Designing an antibody Fv against a bacterial protein

The target was a bacterial dinitrogenase iron-molybdenum cofactor biosynthesis domain-containing protein.

Target sequence (residues cited without a prefix): MVVVKIEDYGFGKMVVDGVEYRADLIVHNDGVLPDWWRKEGHRLAVEDLRDVIERVNPEVVVVGKGRFGMMKISPEFERFLKERGVELRAANTGRAVEIFNELVKSRRVVGAFHLTC

Starting Fv (heavy chain H: and light chain L:, each numbered sequentially): VH: EVQLVESGGGLVQPGGSLRLSCAASGFTFSNSWMNWVRQAPGKGLEWVGEIQNEKNAYTTHYAESVKGRFTISRDDSKNSLYLQMNSLKTEDTAVYYCARFYVKTEDDDEDVDPDDPWGQGTTVTVSS VL: DIVMTQTPLSLSVTPGQPASISCKSSQSVQSYSGFIFLNWVLQKPGQSPQRLIYEGSNRDSGVPDRFSGSGSGTDFTLKISRVEAEDVGVYYCMQLMLAPTFGQGTKLEIK

Backbone model:
């Protein structure tokens, strides 16, 4: 019935279902996990999302790599998803928002979004 | 030769509308993120907004001072950038430039032109 | 918004003498990976702006080596080792890390 929607994104800020967030975050079908922290700020590793992926059990993980794509996805994270049969869709965060909003209408999706670089 | 040429400036009354165009040549416009920047008489430079390329879903962003009133669009088949300005105010009076602000990343395709071209500017005057 | 503060706002220099312009940002314009989102732009009298320095210290093609940029984090400097008459104009620092913003400008004149 009600589908989570990312309504705005830019310059370190994202609006999800009318609520504004100013730090990296995870968005999934059932809500938002704010203040998403990574051990290495420029890199996505398995440990940064493992617990969320295991709890949510998504079909697709959407990764927003930042405005300029400067957050890099580790090869071990790619293998982790592949071994679980989970699709990875990675893009700069502007494109990633569009992908997330479309996929979440019909699939179980975890979106992990870097909001700055 | 890399070139940006703005047009469409003019005199308009407060509350009016105006559409600016920017014609690009000499670089791969379709891969570029494009920007509008303005300069009020005797003042410094002020960013107005951007539009990203197709790879980035043509995402647009605007300065708070123009959000909701201005709309940036592009036509990659015509190498053209546009600025639709509605509900114009006297404080919108400025020379308007189109420009490319390139940020190199590791993921960029190889056809990288290091230049950040600016157009010559087109003047918008909003006055009763 | 990231506020960019330039000093001085006006500079009058004898030809052949050095000039230095400071730019300070209200927050870091350097990424975790070390990428510097700081450019220097010159607007000569009656002309459009043109980029001089990108990524803090890289000169654009055709920019004389008497121009040098340095700095990191929140503090940046543009230096001209020997000012020439063609260097007159207004110098702006700008950042691209968030919504692009410019310093107030530094007007360079010849004594």
């Amino acid at each position: 019935m009600v589908v989570v929607k990312i309504e705005d994104y830019g310059f370190g800020k994202m609006v999800v279902d009318g609520v504004e967030y100013r730090a990296d975050l995870i968005v999934h079908n059932d809500g938002v996990l704010p203040d998403w922290w990574r051990k290495e700020g420029h890199r996505l590793a398995v440990e940064d999302l493992r617990d969320v992926i295991e709890r949510v059990n998504p079909e697709v993980v959407v990764v927003g790599k930042g405005r300029f794509g400067m957050m890099k996805i580790s090869p071990e994270f790619e293998r982790f998803l592949k071994e679980r049969g989970v699709e990875l869709r990675a893009a700069n965060t502007g494109r990633a928002v569009e992908i997330f909003n479309e996929l979440v209408k019909s699939r179980r999706v975890v979106g992990a979004f870097h909001l700055t670089c | 030769e890399v070139q940006l040429v703005e047009s469409g400036g003019g005199l308009v009354q407060p509350g009016g509308s105006l559409r600016l165009s920017c014609a690009a040549s000499g670089f791969t416009f379709s891969n570029s993120w494009m920007n509008w920047v303005r300069q009020a008489p005797g003042k410094g430079l002020e960013w107005v907004g951007e539009i990203q390329n197709e790879k980035n879903a043509y995402t647009t962003h605007y300065a708070e001072s123009v959000k909701g009133r201005f709309t940036i669009s592009r036509d990659d088949s015509k190498n053209s950038l546009y600025l639709q300005m509605n509900s114009l105010k006297t404080e919108d009076t400025a020379v308007y430039y189109c420009a490319r602000f390139y940020v190199k990343t590791e993921d960029d395709d190889e056809d990288v032109d290091p230049d950040d071209p600016w157009g010559q500017g087109t003047t918008v005057t909003v006055s009763s | 918004d990231i506020v960019m503060t330039q000093t001085p706002l006006s500079l009058s220099v004898t030809p052949g003498q050095p000039a230095s312009i400071s730019c300070k940002s209200s927050q870091s314009v350097q990424s975790y990976s070390g990428f510097i989102f700081l450019n220097w732009v010159l607007q000569k009298p009656g002309q459009s702006p043109q980029r001089l320095i990108y990524e803090g210290s890289n000169r654009d093609s055709g920019v004389p080596d008497r121009f040098s940029g340095s700095g990191s984090g929140t503090d940046f400097t543009l230096k001209i080792s020997r000012v020439e008459a063609e260097d007159v104009g207004v110098y702006y620092c700008m950042q691209l890390m968030l919504a692009p913003t410019f310093g107030q400008g530094t007007k360079l004149e010849i004594k």

All structures and binding outcomes here came from prediction, and none was measured.

The first variant was H:E54R + L:Y32R + L:F35P. H:Glu54 had no stable contact, L:Tyr32 rested against Gly41, and L:Phe35 against Met70. The set was predicted to diminish binding. L:Arg32 kept Gly41, reached Trp37 and hydrogen-bonded to the Arg38 backbone, and L:Pro35 stayed on Met70, but H:Arg54 found no partner and H:Ala57 left Arg95. Removing two aromatic rings from one loop may have cost more than the arginine recovered.

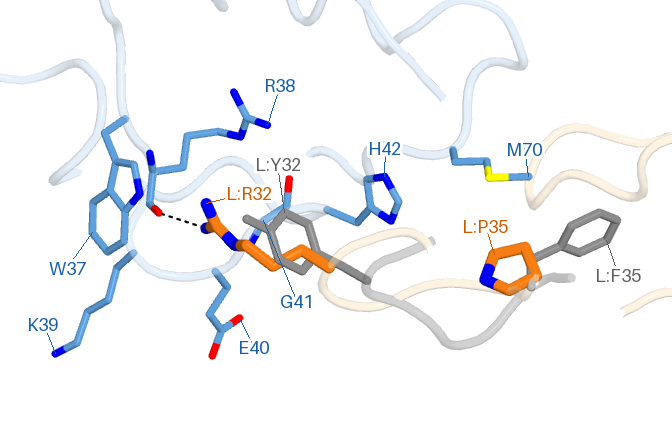
L:Y32R and L:F35P near Trp37, Arg38, Gly41 and Met70, with old side chains gray, new ones orange and target residues blue. These views use one predicted model apiece and draw its polar contacts as dashes; the discussion ignores those that don't recur across predictions.

Next came H:K55P + H:A57S + H:T105N. H:Lys55 had grazed Arg95, H:Ala57 lay against it, and H:Thr105 met Phe68. Predicted binding was essentially unchanged. H:Ser57 hydrogen-bonded to Glu98 and H:Asn105 to the Phe68 backbone, while L:Met97 lost Cys117. The new polar contacts seemed only to balance the lost packing.

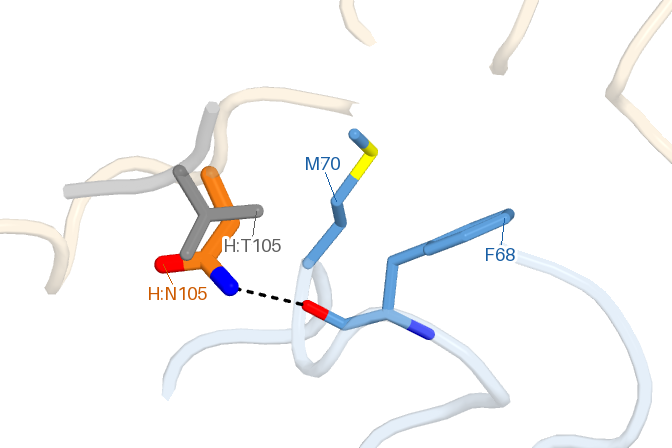
H:T105N beside Phe68 and Met70.

H:Q52W + L:S31V enlarged two residues that had only brushed Arg67 and Cys117, respectively. The result was a large predicted loss. H:Trp52 packed against Tyr9, Arg67 and Gly94, and L:Val31 against Cys117, but H:Asn56 lost its hydrogen bond to Asn92 and H:Ala57 left Arg95. The bulky indole may have displaced the rest of CDR-H2.

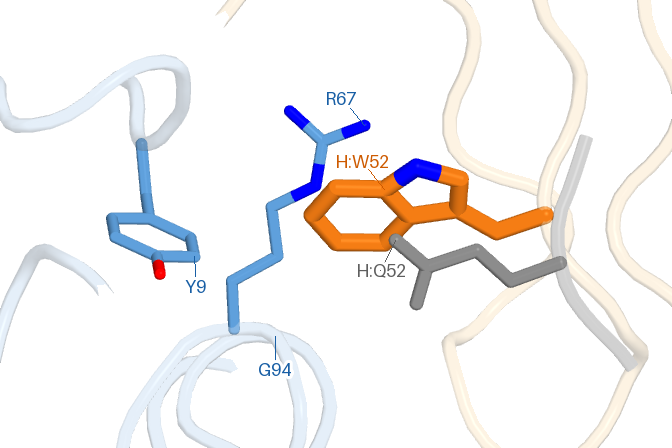
H:Q52W among Tyr9, Arg67 and Gly94.

In H:V103W + L:A99M, the old valine had touched Phe68 and the alanine Phe11. This pair was predicted to diminish binding. The larger side chains found no additional partners, while H:Thr105 lost Phe68 and H:Ala57 lost Arg95, suggesting that the added bulk crowded the interface.

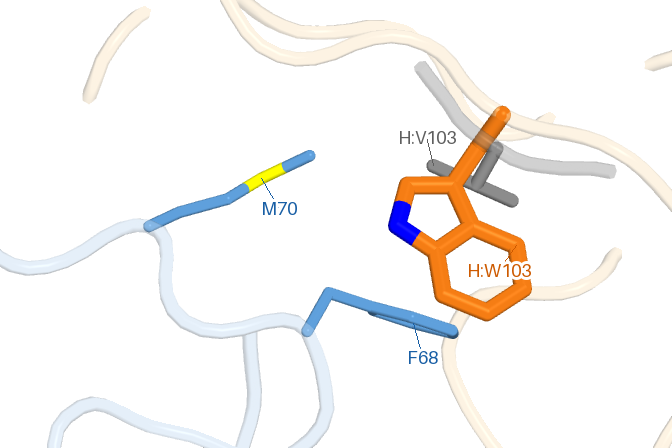
H:V103W near Phe68 and Met70.

H:E50D + L:Y32R altered the glutamate salt-bridged to Arg67 and the tyrosine on Gly41. A predicted loss followed. Both contacts survived, and H:Ala57 also reached Glu98, so the contacts did not explain the result.

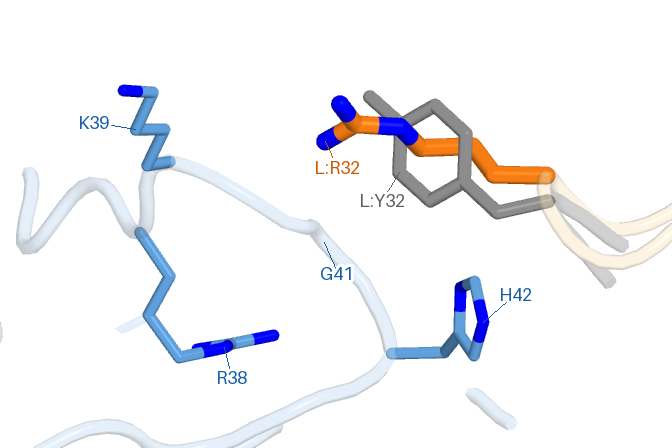
L:Y32R alongside Arg38, Lys39, Gly41 and His42.

L:F35L + L:F37W replaced two rings on Met70, of which L:Phe37 also touched Phe68 and Cys117. The variant was predicted to diminish binding sharply, and no reliable bound arrangement emerged. Tryptophan may have been too large for that space, although the leucine could also have contributed.

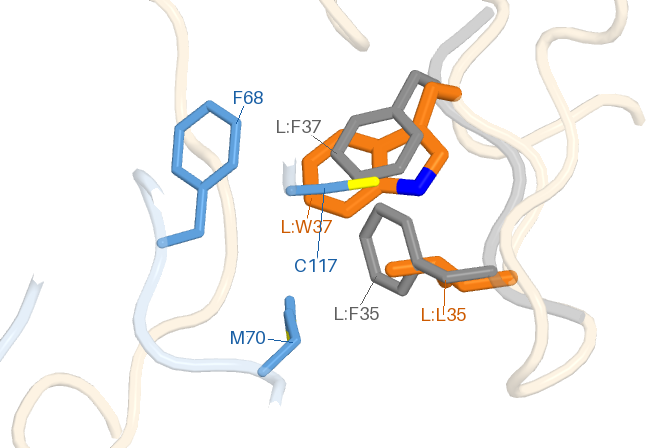
L:F37W and L:F35L with Phe68, Met70 and Cys117.

L:L96I + L:L98I reshaped CDR-L3, where L:Leu96 skimmed Arg67 and Phe68 and L:Leu98 sat against Phe11. Predicted binding held about level. The isoleucines kept those contacts, and the L:Met97 backbone gained a hydrogen bond to Arg67. Hydrophobic side chains of equal size appeared to be tolerated here.

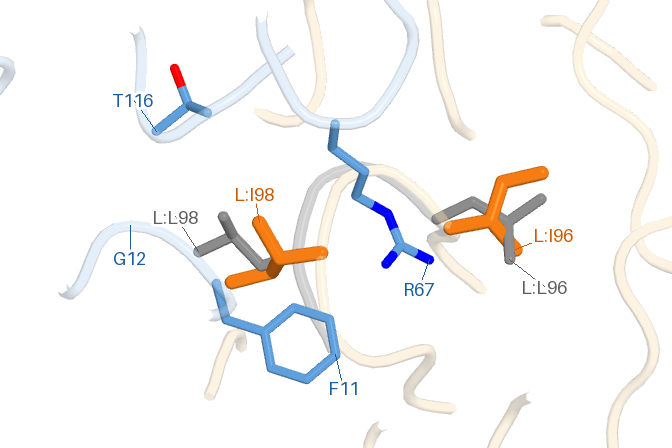
L:L98I and L:L96I near Phe11, Gly12, Arg67 and Thr116.

L:F37Y + L:L98P changed the ring amid Phe68, Met70 and Cys117, together with the leucine on Phe11. The predicted loss was large, and the Fv could not be placed with confidence. A buried hydroxyl or a loop constrained by proline could each have been responsible.

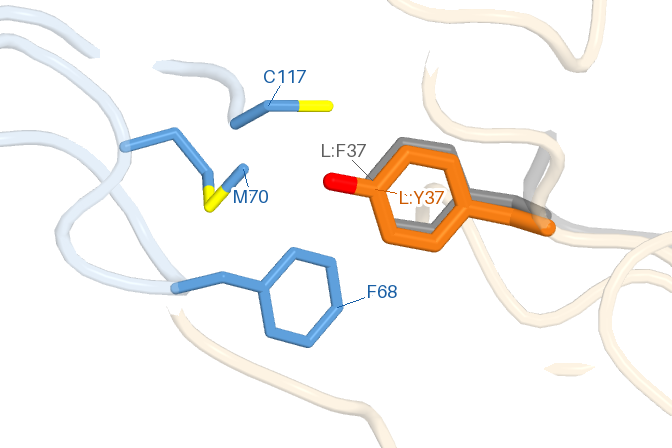
L:F37Y with Phe68, Met70 and Cys117.

H:W33Q + H:V103M replaced the tryptophan lying against Arg67 and Phe68 and the valine on Phe68. These changes were predicted to diminish binding greatly. The modelled complex was too uncertain to assign contacts, but removal of the broad indole surface was a plausible cause.

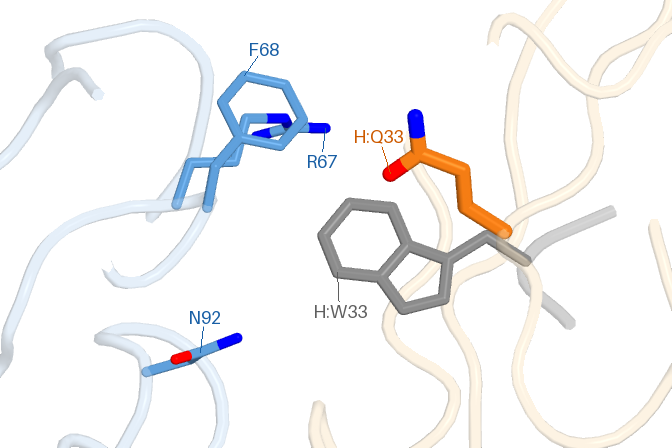
H:W33Q near Arg67, Phe68 and Asn92.

H:T59Q + L:F37I + L:L98I involved a threonine at the edge of Gly94, the ring touching Phe68, Met70 and Cys117, and the leucine on Phe11. It gave a predicted loss. H:Gln59 settled against Gly94 and L:Ile98 kept Phe11, but L:Ile37 retained only Cys117. H:His61 also lost Tyr9 and Gly10, and H:Ala57 lost Arg95. Since L:L98I had been tolerated earlier, the other two changes were likelier causes.

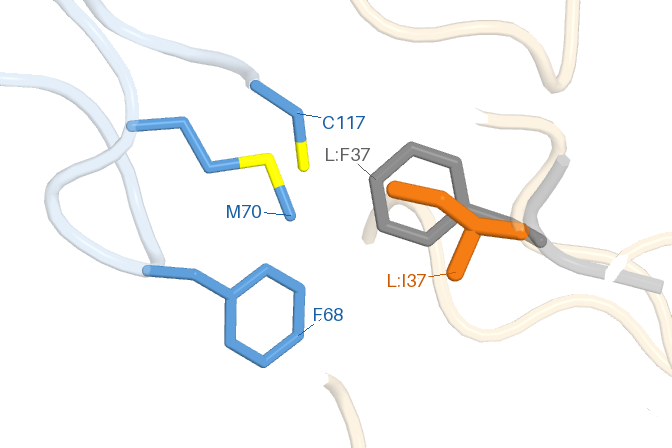
L:F37I with Phe68, Met70 and Cys117.

H:T59N + L:A99Q put amides in place of the threonine near Gly94 and the alanine on Phe11. The pair was predicted to boost binding and replaced the start as the best design so far. H:Asn59 lightly touched Gly94, Arg95 and Glu98, and L:Gln99 stayed on Phe11, while H:Ala57 lost Arg95 and H:His61 lost Gly10. Glutamine may have covered Phe11 better, but the contacts gave no clear explanation.

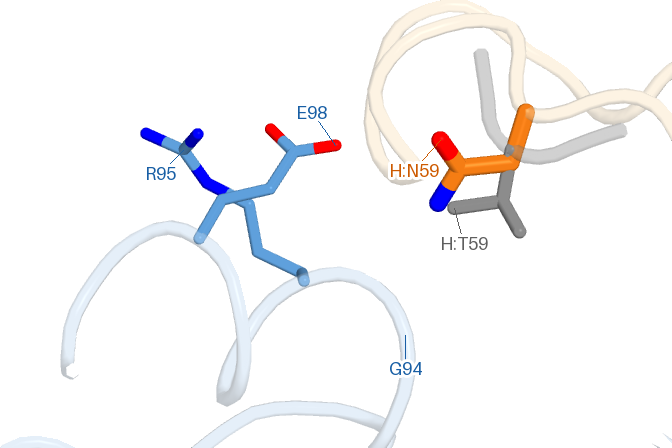
H:T59N beside Gly94, Arg95 and Glu98.

On that new background, H:W33E + L:L98V changed the tryptophan on Arg67 and Phe68 and the leucine on Phe11. A large predicted loss resulted. H:Glu33 formed a salt bridge with Arg67 but gave up Phe68, while L:Val98 kept Phe11. CDR-H2 contacts shifted, with H:Asn56 bonding to the Arg67 backbone instead of Asn92. A charge pair apparently could not substitute for aromatic packing.

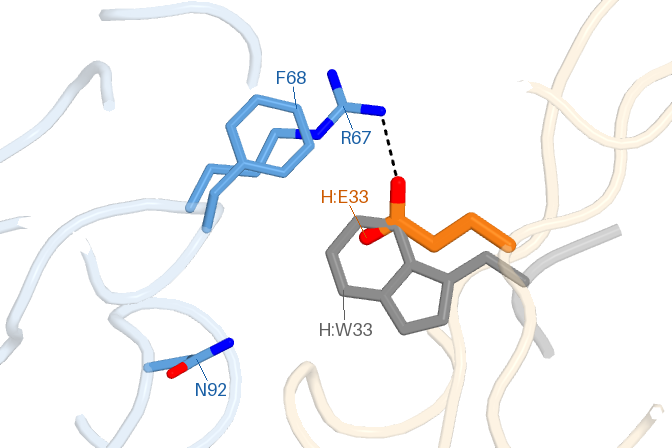
H:W33E near Arg67, Phe68 and Asn92.

L:S31N + L:M97Y changed two residues that both lay against the terminal Cys117 in the best design so far. This brought a predicted gain, and both changes were carried forward. Each kept Cys117, with L:Asn31 hydrogen-bonding to its backbone and L:Tyr97 adding packing and a hydrogen bond to Thr116. Elsewhere, H:Asn56 packed against Asn92 and H:Thr105 against Met70, while L:Ser33 loosened from His42. Adding hydrogen bonds while preserving packing probably secured the target's C-terminus.

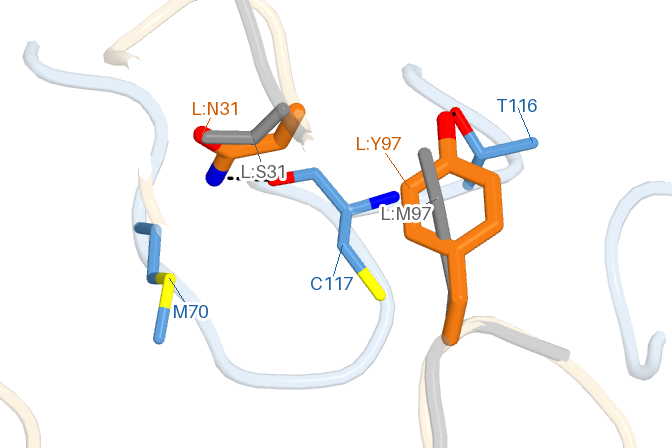
L:M97Y and L:S31N with Met70, Thr116 and Cys117.

H:W33F + L:Y32D + L:Y97S replaced the tryptophan on Arg67 and Phe68, the tyrosine on Gly41, and the new tyrosine on Thr116 and Cys117. The combination was predicted to diminish binding severely. L:Asp32 kept Gly41, but H:Phe33 held only Phe68 and L:Ser97 merely grazed Arg67. New contacts from L:Leu98 and a salt bridge between H:Asp107 and Lys65 seemingly could not offset the lost aromatic surface.

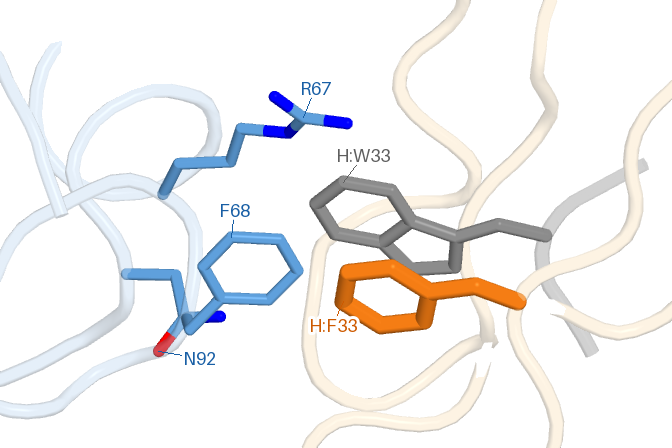
H:W33F near Arg67, Phe68 and Asn92.

In H:V103F + L:S33P + L:L98I, the valine had rested on Phe68, the serine had brushed His42, and the leucine had met Phe11. The outcome was a steep predicted loss. H:Phe103 added Met70, L:Pro33 packed against His42 and L:Ile98 added Thr116, and hydrogen bonds to the Cys117 and Phe11 backbones appeared. However, H:Thr105 lost Met70 and L:Pro100 lost Phe11. The contacts did not account for so large a drop, though loop strain was possible.

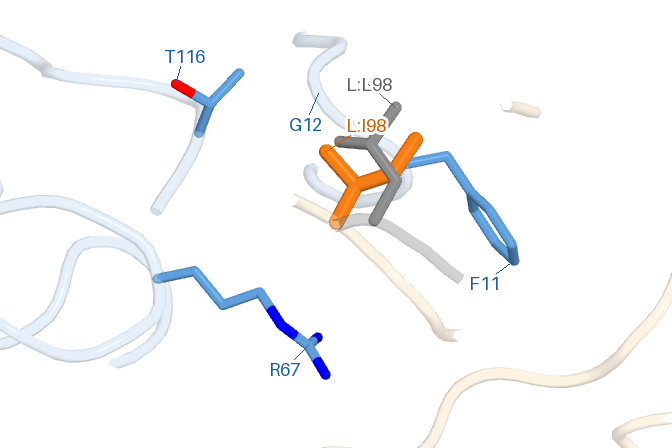
L:L98I near Phe11, Gly12, Arg67 and Thr116.

H:A57S + H:P114K + L:Y32D changed an alanine just within reach of Arg95 and Glu98, a proline with no stable contact, and the tyrosine on Gly41. The set was predicted to boost binding and was kept. H:Ser57 and H:Asn59 both hydrogen-bonded to Glu98, L:Asp32 touched Gly41 and His42, L:Ser33 regained His42, and H:Glu106 formed a salt bridge with Lys65. H:Lys114 had no partner, and packing was lost between H:Asn56 and Asn92 and between H:Thr105 and Met70. H:A57S had earlier been part of a neutral variant, so any benefit may have depended on H:Asn59 or the accompanying changes.

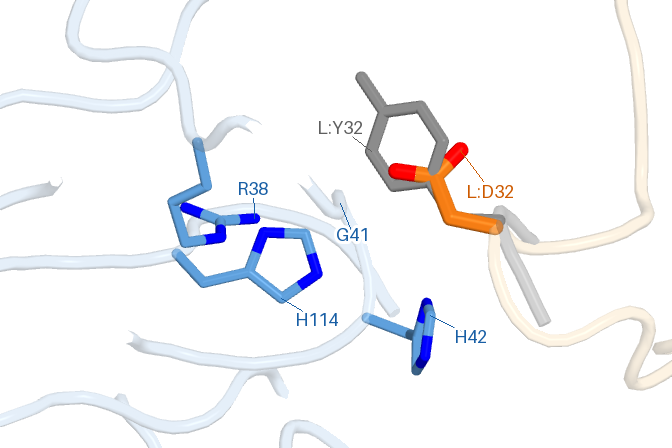
L:Y32D alongside Arg38, Gly41, His42 and His114.

That variant was the best overall, a large predicted gain over the start with a confidently modelled interface. It carried H:A57S + H:T59N + H:P114K + L:S31N + L:Y32D + L:M97Y + L:A99Q.

Final Fv: VH: EVQLVESGGGLVQPGGSLRLSCAASGFTFSNSWMNWVRQAPGKGLEWVGEIQNEKNSYNTHYAESVKGRFTISRDDSKNSLYLQMNSLKTEDTAVYYCARFYVKTEDDDEDVDKDDPWGQGTTVTVSS VL: DIVMTQTPLSLSVTPGQPASISCKSSQSVQNDSGFIFLNWVLQKPGQSPQRLIYEGSNRDSGVPDRFSGSGSGTDFTLKISRVEAEDVGVYYCMQLYLQPTFGQGTKLEIK

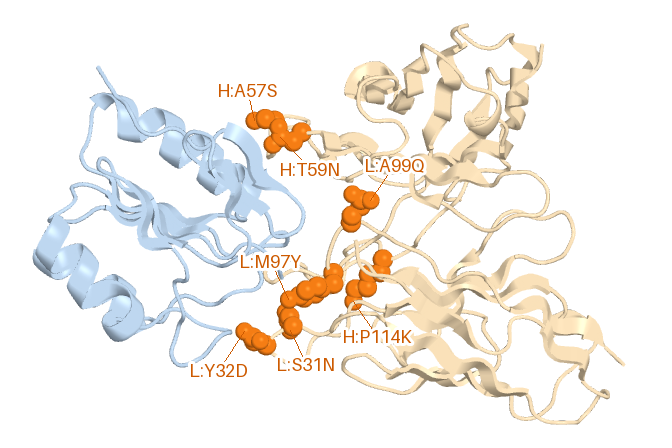
The final complex, with the target pale blue, the binder pale orange and side chains that differ from the start as orange spheres.

The predictions favored keeping an aromatic core: H:Trp33 on Arg67 and Phe68, L:Phe37 amid Phe68, Met70 and Cys117, and L:Phe35 on Met70. H:Glu50 paired with Arg67, compact H:Val103 and H:Thr105 lay against Phe68, and H:Trp47, H:His61, L:Leu98, L:Gln99 and L:Pro100 surrounded Phe11. Around this core, they favored polar side chains: H:Ser57 and H:Asn59 for Glu98, H:Asn56 for Asn92, L:Asn31 and L:Tyr97 for the C-terminus, L:Asp32 beside His42, and acidic H:Glu106 for Lys65 and Lys72.

They disfavored variants that replaced H:Trp33, L:Phe35 or L:Phe37, enlarged H:Gln52 or H:Val103, put arginine at L:32, or introduced proline into the light-chain loops. Every change was tried alongside others, so these individual preferences remained inferences. Overall, the predicted gains came from polar changes around an intact core, and extra contacts alone were a poor guide.